# Designing an antibody against a protruding loop of PriB

The binder covers a short proline-alanine loop on the replication restart protein PriB, together with the strand segments on either side. Here the target offers small hydrophobic side chains and exposed backbone groups, bordered by a mostly basic patch of arginine and lysine.

Target sequence: MNTLELSARVLECGAMRHTPAGLPALELLLVHESEVVEAGHPRRVELTISAVALGDLALLLADTPLGTEMQVQGFLAPARKDSVKVKLHLQQARRIAGSMGRDPLVG

The starting design is an antibody Fv: VH: EVQLQQSGAELVRPGALVKLSCKASGFTSTEYSIHWVKQRPEQGLELIGWILPSYGSTIYDPKFQDKASITADTSSNTAYLQLSSLTSEDTAVYYCARVNEEGYQYWGQGTTLTVSS VL: DIKMTQSPSSMSASLGESVTITCKASRDIDDELSWYQQKPWKSPKTLIYYADELADGVPSRFSGSGSGQDYSLTISSLESDDTATYYCLQLYDSPQTFGSGTKLELK

Predicted structure:
Amino acid sequence: MNTLELSARVLECGAMRHTPAGLPALELLLVHESEVVEAGHPRRVELTISAVALGDLALLLADTPLGTEMQVQGFLAPARKDSVKVKLHLQQARRIAGSMGRDPLVG
Amino acid sequence: EVQLQQSGAELVRPGALVKLSCKASGFTSTEYSIHWVKQRPEQGLELIGWILPSYGSTIYDPKFQDKASITADTSSNTAYLQLSSLTSEDTAVYYCARVNEEGYQYWGQGTTLTVSS
Amino acid sequence: DIKMTQSPSSMSASLGESVTITCKASRDIDDELSWYQQKPWKSPKTLIYYADELADGVPSRFSGSGSGQDYSLTISSLESDDTATYYCLQLYDSPQTFGSGTKLELK
Repeated sequence: MNTLELSARVLECGAMRHTPAGLPALELLLVHESEVVEAGHPRRVELTISAVALGDLALLLADTPLGTEMQVQGFLAPARKDSVKVKLHLQQARRIAGSMGRDPLVG
Repeated sequence: EVQLQQSGAELVRPGALVKLSCKASGFTSTEYSIHWVKQRPEQGLELIGWILPSYGSTIYDPKFQDKASITADTSSNTAYLQLSSLTSEDTAVYYCARVNEEGYQYWGQGTTLTVSS
Repeated sequence: DIKMTQSPSSMSASLGESVTITCKASRDIDDELSWYQQKPWKSPKTLIYYADELADGVPSRFSGSGSGQDYSLTISSLESDDTATYYCLQLYDSPQTFGSGTKLELK
């Protein structure tokens, strides 16, 4: 299983491009901040991660304003074959509505 | 094994229309495009455009926007390149290629088009 | 469109020598650069993916390097079979564009 869920804020949003296979592609730079407990000790986590959206998701995320807060889901893959650098390949993204009192869920 | 078989050489007159074909054999991935590449005698390679058969989308180099039409028939695994209003500038070898996210995976053998009066 | 400037346009070299061909892109293409070999009357053959990854069946005396806008193909220990025209291709965005080619001849 290779699944990552992350709350993040958009730091950079690239221009739409098309891959060699012909898919729309959108590069994003995401920043995540949280507090966690690791080995019994609290710590702050600040994480900057490169992300890419392909196909219809790229079209939906086009022109996302910088600073937009999102809940994202996807999988990690090497940036290139055999690279230790990774990208988050987005499969879902949803704007987080909490800061302005918006209710995102209705049962 | 994927192989790309292109249609045979064409000798046509100026002003005519021609339709070249590129048939894939073997198992097919759903994440690929078919690119058409032109090479005039003793000149370099230039992309005409591509089709992504799974979405039906196409992109053309602006130089070929009014010259070329790329289509595909997914049931026969065949892509087509139609060239209209032929002139001597269209005399070239035309390649098809199957392209995925890594790049050009397979090339066809090329089709020679000669436009002569 | 992304412009690819390939040099030299032609070169001569002796058996056993090492040669280097360069391509410069008009913008950063994020290592989305491939190299092809074409012999007279033949279809092009893929040599390198992703700037430096050798395609299956290609001898290790071929190597690619570079990043950003500047890329190179090096052929070490030249053999007579290396007489060909070599092309780079940017795969970052559509329409994808080839370099103008480098014709390599053995003395």

Residues are numbered sequentially along each chain, without an antibody numbering scheme. No experiment underlies what follows: the structures and the outcomes are all computed predictions.

At the start, heavy-chain S33, H35, V99 and E101 and light-chain L91 gather around target T19, P20 and A21. Heavy-chain CDR-H2 lies along target G22 and L23, while the light chain faces target R17, R80, K81 and K87. Each round makes one or more replacements in the parent sequence, meaning the best design so far, and is judged against it.

## The flanks of the loop

Round 1 makes the heavy-chain replacement Y55R, and computed binding goes up. The tyrosine in CDR-H2 rests against target L23, whereas the arginine forms a salt bridge with target D56. A long, positive side chain can reach an acidic group at the edge of the site, which plausibly explains the gain. It comes despite heavy-chain H35 losing its hydrogen bond to the target P20 backbone and heavy-chain I59 losing its packing on target H18. Y55R enters the parent sequence.

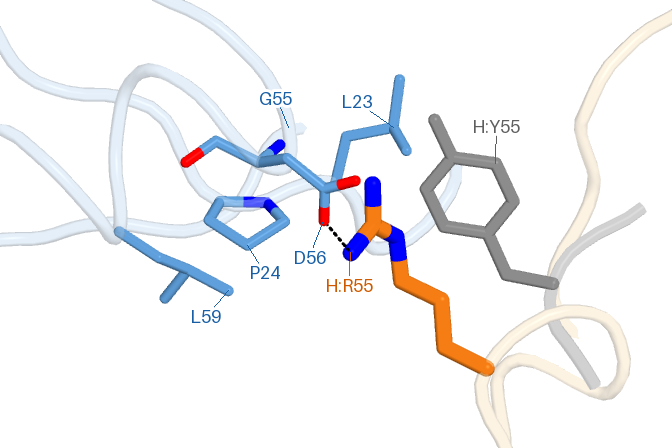
Heavy-chain Y55R near target L23, P24 and D56, with the old side chain in gray, the new one in orange and target residues in blue. These views use one predicted model apiece and draw its polar contacts as dashes; the text follows the consensus of the predictions, so the two can differ.

Round 2 combines heavy-chain E31Q + light-chain S94F, and the result is inferior by the score. Both original residues only graze the target. Heavy-chain Q31, in CDR-H1, now hydrogen-bonds to the target A21 backbone and packs against L23, while light-chain F94, in CDR-L3, makes a backbone-to-backbone hydrogen bond with target H18. Heavy-chain H35 and light-chain Q96 also gain backbone partners, although heavy-chain W50 loses its packing on H18. These mostly added contacts do not explain the decline, and neither replacement is kept.

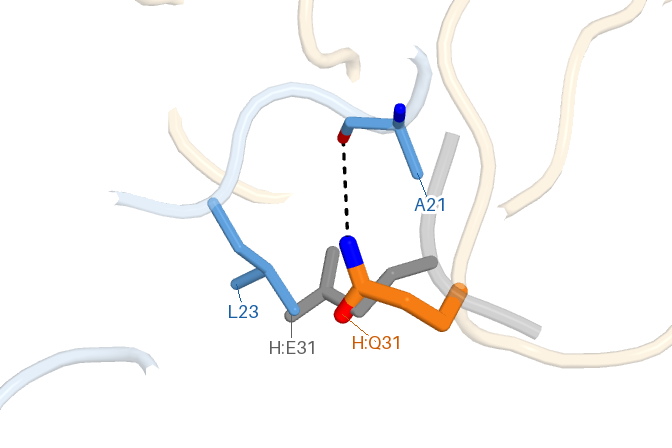
Heavy-chain E31Q beside target A21 and L23.

## The heavy chain around the loop tip

In round 3, heavy-chain E101Y is disfavored by the calculation. The CDR-H3 glutamate hydrogen-bonds to target T19 and packs against T19 and A21; the tyrosine merely brushes P20 and A21. A flexible chain ending in a carboxylate probably fits beside the threonine more easily than a rigid ring does. New contacts from heavy-chain H35 and light-chain S94 do not compensate, so E101 stays.

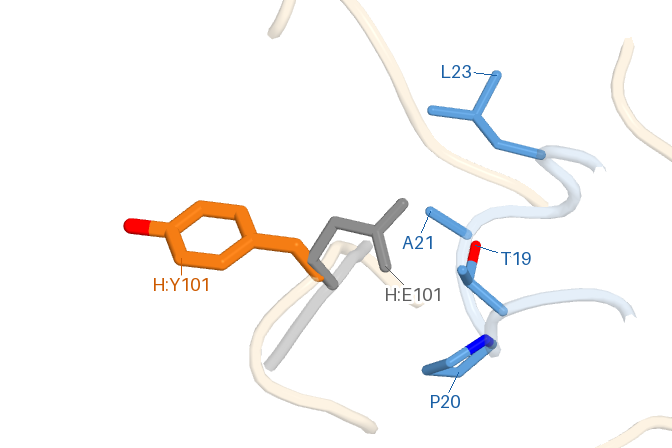
Heavy-chain E101Y with target T19, P20 and A21.

Round 4 brings heavy-chain L52G + E101D together with light-chain Y92L, and the modelled interface deteriorates sharply. Heavy-chain G52 gives up the leucine's packing on target G22. Heavy-chain D101 retains the T19 hydrogen bond and adds one to the A21 backbone, but loses the glutamate's packing. Light-chain L92 keeps a backbone hydrogen bond to target R17 without lying against it as the tyrosine does. Every side chain shrinks, so lost surface contact is a reasonable explanation, though the blame cannot be divided. The set is dropped.

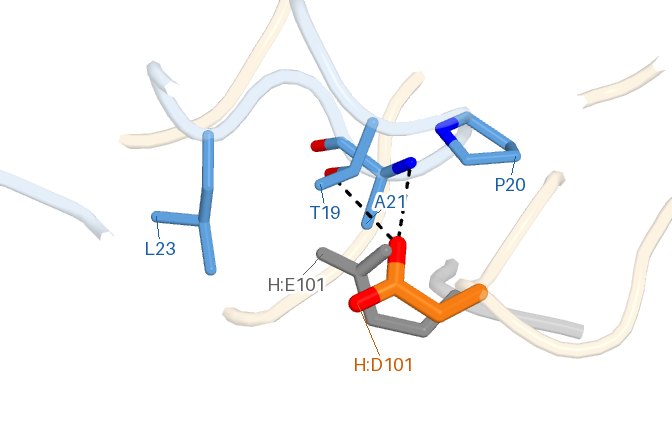
Heavy-chain E101D next to target T19, P20 and A21.

Round 5, with heavy-chain Y32L + L52E and light-chain Q96M, is predicted to be strongly deleterious. In the parent sequence, heavy-chain L52 packs on target G22, heavy-chain Y32 skims A21, and light-chain Q96 skims T19 and P20. The variant cannot be placed reliably on the target, so there are no new contacts to interpret and no way to identify the responsible replacement. The parent sequence stands.

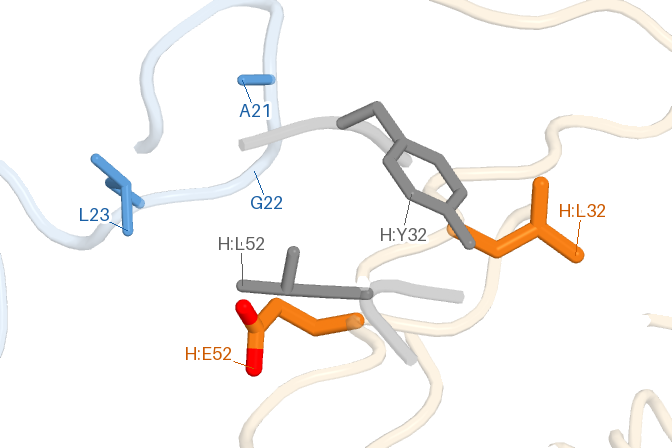
Heavy-chain L52E + Y32L near target A21, G22 and L23, with the variant laid onto the earlier design's pose.

With heavy-chain Y32T + V99F in round 6, computed binding falls steeply. T32 loses the tyrosine's light touch on target A21. F99, in CDR-H3, extends the valine's packing on target P20 to A21 as well, but heavy-chain E101 loses its hydrogen bond and packing at T19 and A21. The large ring may crowd its neighbor away from the loop, although the change at position 32 could also contribute. Both are discarded.

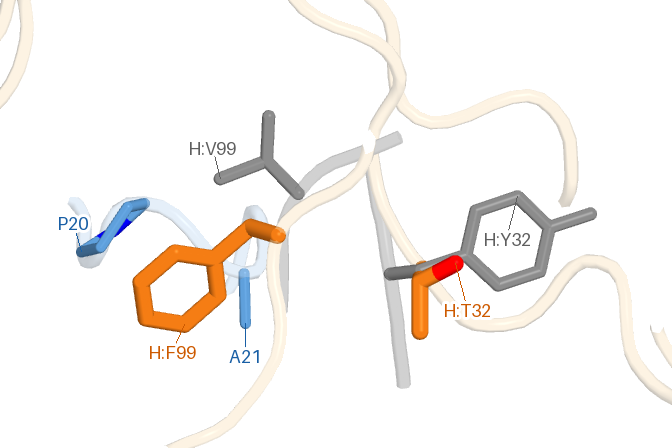
Heavy-chain V99F + Y32T at target P20 and A21.

Round 7 tries heavy-chain S33L + N100L with light-chain D52E, a combination far inferior by the score. Beforehand, heavy-chain S33 hydrogen-bonds to the target P20 backbone, heavy-chain N100 lies loosely by P20 and A21, and light-chain D52 is just within reach of target K81. Afterwards, no dependable binding pose emerges. Leucine lacks the serine hydroxyl and needs more room, which makes position 33 a suspect, but this round does not isolate it. Nothing is carried forward.

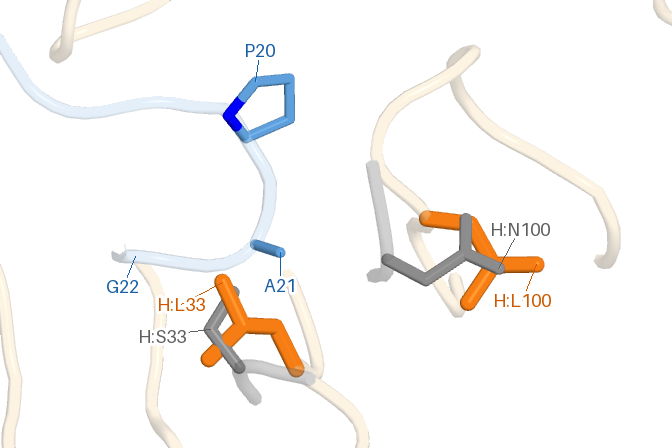
Heavy-chain S33L + N100L with target P20, A21 and G22.

## The loop backbone and its surroundings

Round 8 joins heavy-chain Y32F to light-chain D31Y + Q96R, and the modelled interface improves. Heavy-chain F32 stays as marginal to target A21 as the tyrosine it replaces. Light-chain Y31, in CDR-L1, exchanges a salt bridge with target R80 for packing against it. Light-chain R96, in CDR-L3, turns the glutamine's faint contact into hydrogen bonds to the target T19 and P20 backbone, plus packing on P20.

Arginine's guanidinium group can donate to neighboring backbone carbonyls at once, making R96 a likely contributor, though it is not tested alone. Elsewhere, heavy-chain R55 gains packing on target P24 and light-chain E32 on P20, while light-chain D93 releases R17 and H18 and heavy-chain E101 stops packing on T19. All three replacements join the parent sequence.

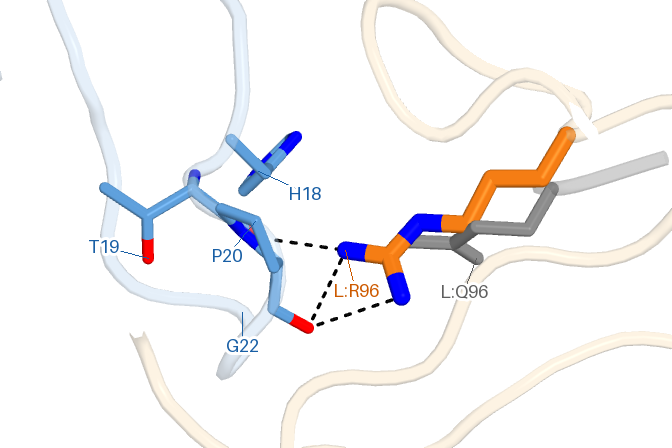
Light-chain Q96R beside target H18, T19 and P20.

In round 9, heavy-chain L52D + light-chain P95I is favored by the calculation. The aspartate keeps only slight contact where the leucine packs on target G22 and L23, and light-chain position 95 has no stable target contact before or after. The gains appear next door: light-chain S94 hydrogen-bonds to both the backbone and side chain of target H18, and light-chain R96 reaches the H18 backbone too.

Removing a proline may let CDR-L3 settle closer to the strand, but the two replacements cannot be separated. Both are retained, even though heavy-chain S33 loses a backbone hydrogen bond with target A21 and heavy-chain R55 leaves target P24 and G55.

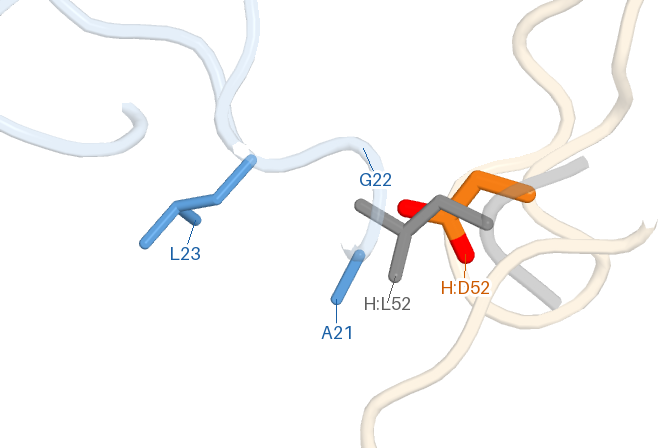
Heavy-chain L52D near target A21, G22 and L23.

## The periphery and target R17

Round 10 introduces heavy-chain S29D + light-chain L33I, which is predicted to be neutral. Neither position, in CDR-H1 and CDR-L1 respectively, holds a lasting contact with the target in either form. The added charge and altered branching apparently have little to act on, and the parent sequence is unchanged.

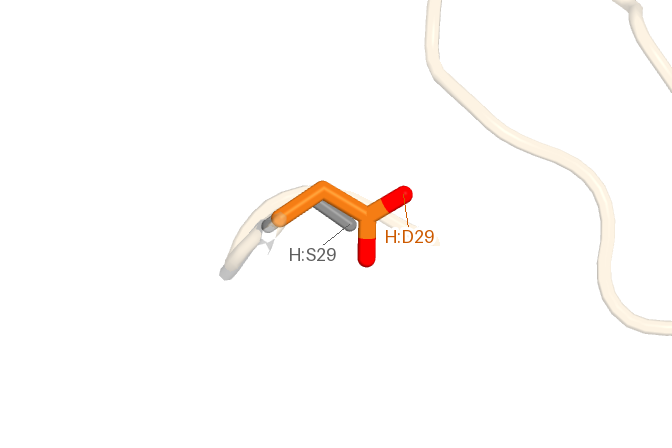
Heavy-chain S29D, with no target residue close enough to be drawn.

After light-chain Y92W in round 11, computed binding stays about level. The tryptophan packs on target R17 as the tyrosine does and also reaches target E27, while light-chain D30 no longer sits near the like charge of E27. Either aromatic ring seems to provide a suitable face for the arginine, with no clear return on the extra size. Y92 remains.

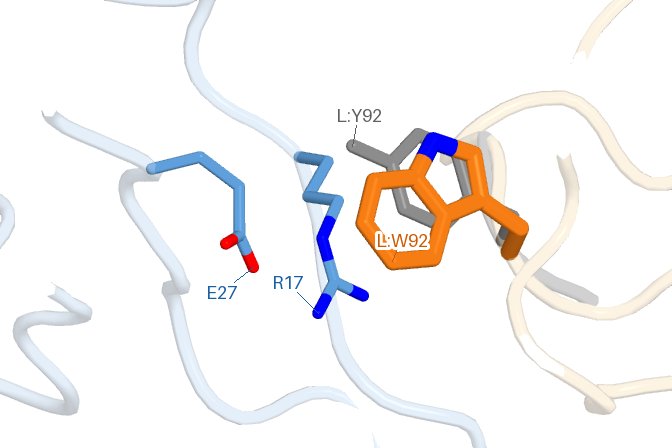
Light-chain Y92W with target R17 and E27.

Round 12 tests heavy-chain S33T with light-chain E32A + R96Q, and the modelled interface deteriorates. Heavy-chain T33 preserves the serine's hydrogen bond to the target P20 backbone and its packing on A21. Light-chain A32, however, forfeits the glutamate's salt bridge with target R17 and packing on P20, and Q96 loses the arginine's bonds along the backbone from H18 to P20. The light-chain losses are the more obvious explanation, although heavy-chain R55, V99 and E101 also lose or shift packing. None of the replacements is adopted.

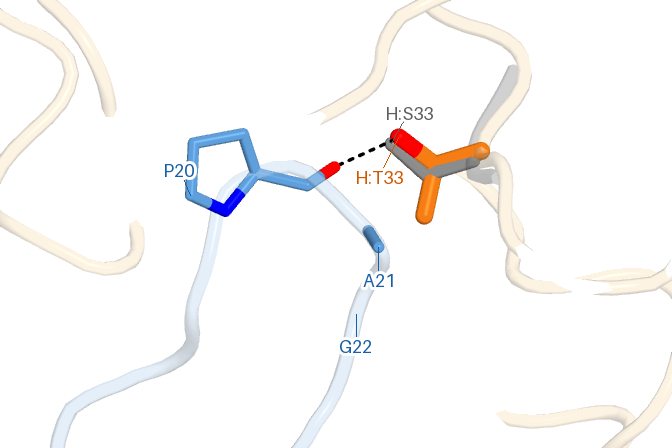
Heavy-chain S33T at target P20, A21 and G22.

## Charge and size across both chains

Round 13 applies heavy-chain R55M and light-chain D30R + L91F; the calculation disfavors them. Heavy-chain M55 packs on target L23, as the arginine by now does, and adds P24. Light-chain R30 trades the aspartate's salt bridge with target K87 for one with E27, but places a positive charge near both R17 and K87. Light-chain F91 still packs on P20, yet light-chain E32 loses its packing there and R96 loses its bond to that backbone. Repulsion in the basic patch and crowding around the proline are both plausible costs. The parent sequence is kept.

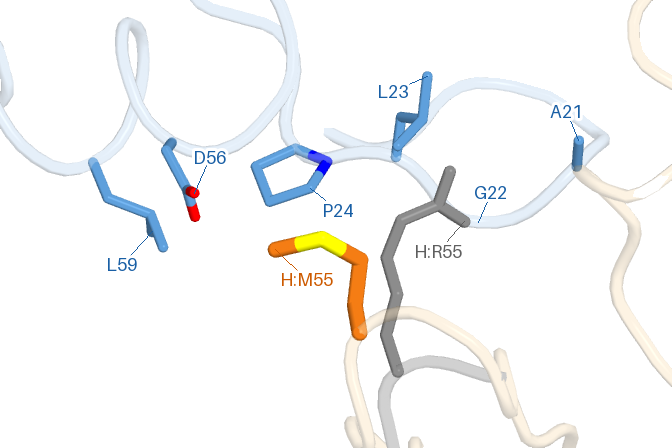
Heavy-chain R55M near target L23, P24 and D56.

In round 14, heavy-chain S33R + D52V with light-chain Y50R sends computed binding far down. Heavy-chain R33 hydrogen-bonds to the backbone of target A21 instead of P20, and V52, like the aspartate, makes only glancing contact. Light-chain R50, in CDR-L2, swaps the tyrosine's packing on target R80 for a backbone hydrogen bond and brings two positive charges together. Light-chain E32 also loses its salt bridge with R17. Bulk at the loop tip and charge repulsion may each contribute, and the variant is set aside.

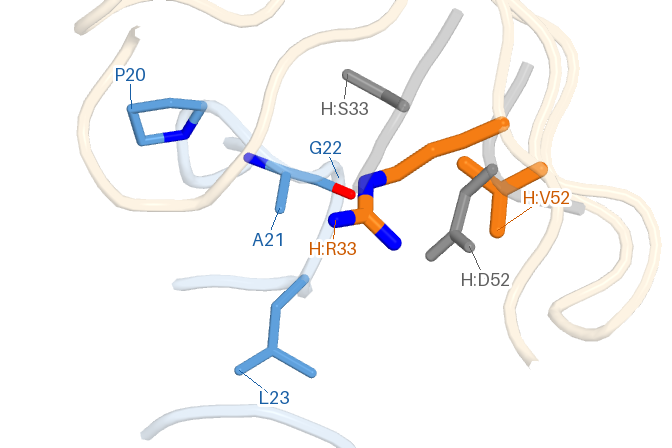
Heavy-chain S33R + D52V alongside target P20, A21, G22 and L23.

Round 15 changes one residue, heavy-chain S33H, and is predicted to be highly deleterious. The serine's hydrogen bond to target P20 and packing on A21 give way to bonds with the A21 and G22 backbone and packing on G22. Heavy-chain I59 loses target H18 and heavy-chain E101 loses A21, while heavy-chain R55 moves from L23 to P24 and regains its salt bridge with D56. The ring probably displaces the loop from its seat. This isolated result suggests that position 33 needs a small residue, consistent with the leucine and arginine variants, and S33 stays.

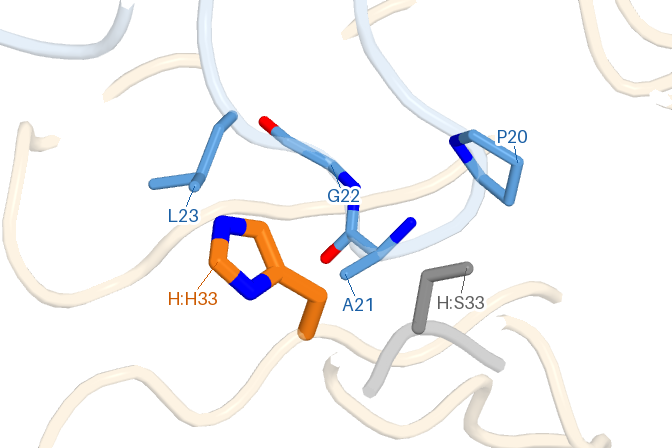
Heavy-chain S33H with target P20, A21, G22 and L23.

Round 16 makes light-chain Y31E + E32I, and the variant is roughly equivalent by the score. E31 replaces packing on target R80 with a salt bridge, while light-chain Y50 stops packing on R80. I32 retains the contact with target P20 but cannot form the salt bridge with R17. Gains and losses may cancel, and the pair is not taken forward.

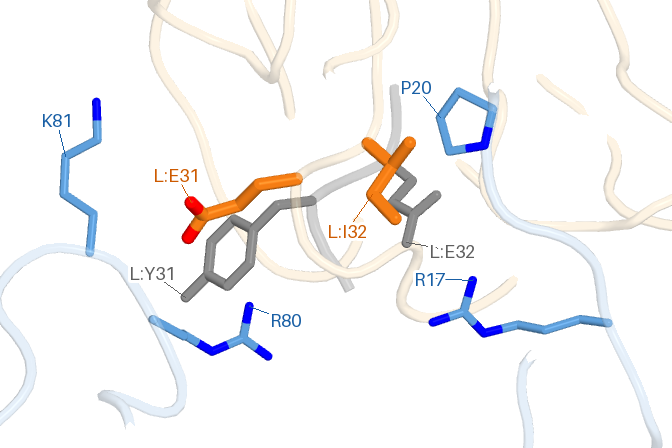
Light-chain E32I + Y31E with target R17, P20, R80 and K81.

## The complete interface

The best design overall is the parent sequence established in round 9: VH: EVQLQQSGAELVRPGALVKLSCKASGFTSTEFSIHWVKQRPEQGLELIGWIDPSRGSTIYDPKFQDKASITADTSSNTAYLQLSSLTSEDTAVYYCARVNEEGYQYWGQGTTLTVSS VL: DIKMTQSPSSMSASLGESVTITCKASRDIDYELSWYQQKPWKSPKTLIYYADELADGVPSRFSGSGSGQDYSLTISSLESDDTATYYCLQLYDSIRTFGSGTKLELK

It carries heavy-chain Y32F + L52D + Y55R and light-chain D31Y + P95I + Q96R. It is far superior to the starting design by the score, and its interface is predicted with confidence.

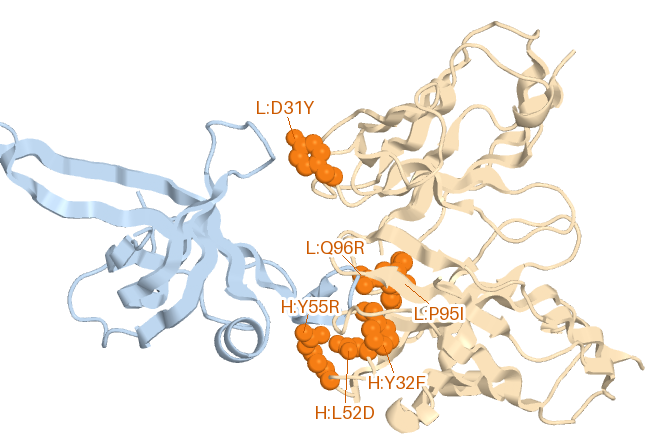
The whole final complex, with the target in pale blue, the binder in pale orange and side chains that differ from the start as orange spheres.

## What the target asks of a binder

The predictions favor a close fit around target P20 and A21: a small hydroxyl-bearing serine at heavy-chain 33, aliphatic residues at heavy-chain 99 and light-chain 91, and glutamate at heavy-chain 101. They also favor hydrogen-bond partners along target H18 to P20, supplied by light-chain S94 and R96, with heavy-chain W50 and I59 packing on H18. Arginine is preferred to tyrosine at heavy-chain 55, although in the final model it rests on target L23 without the D56 salt bridge.

At the basic border, the calculations favor acidic or aromatic light-chain residues. D30 pairs with target K87, E32 with R17, D52 with R80 and E53 with K81, while Y31 and Y50 lie against R80 and Y92 against R17. This border appears to tolerate some exchange between packing and salt bridges.

The predictions argue most clearly against bulk at heavy-chain 33 and tyrosine at heavy-chain 101. With less certainty, because the replacements come in groups, they discourage large rings at heavy-chain 99 or light-chain 91, positive charges at light-chain 30 or 50, and shrinking several packing residues at once.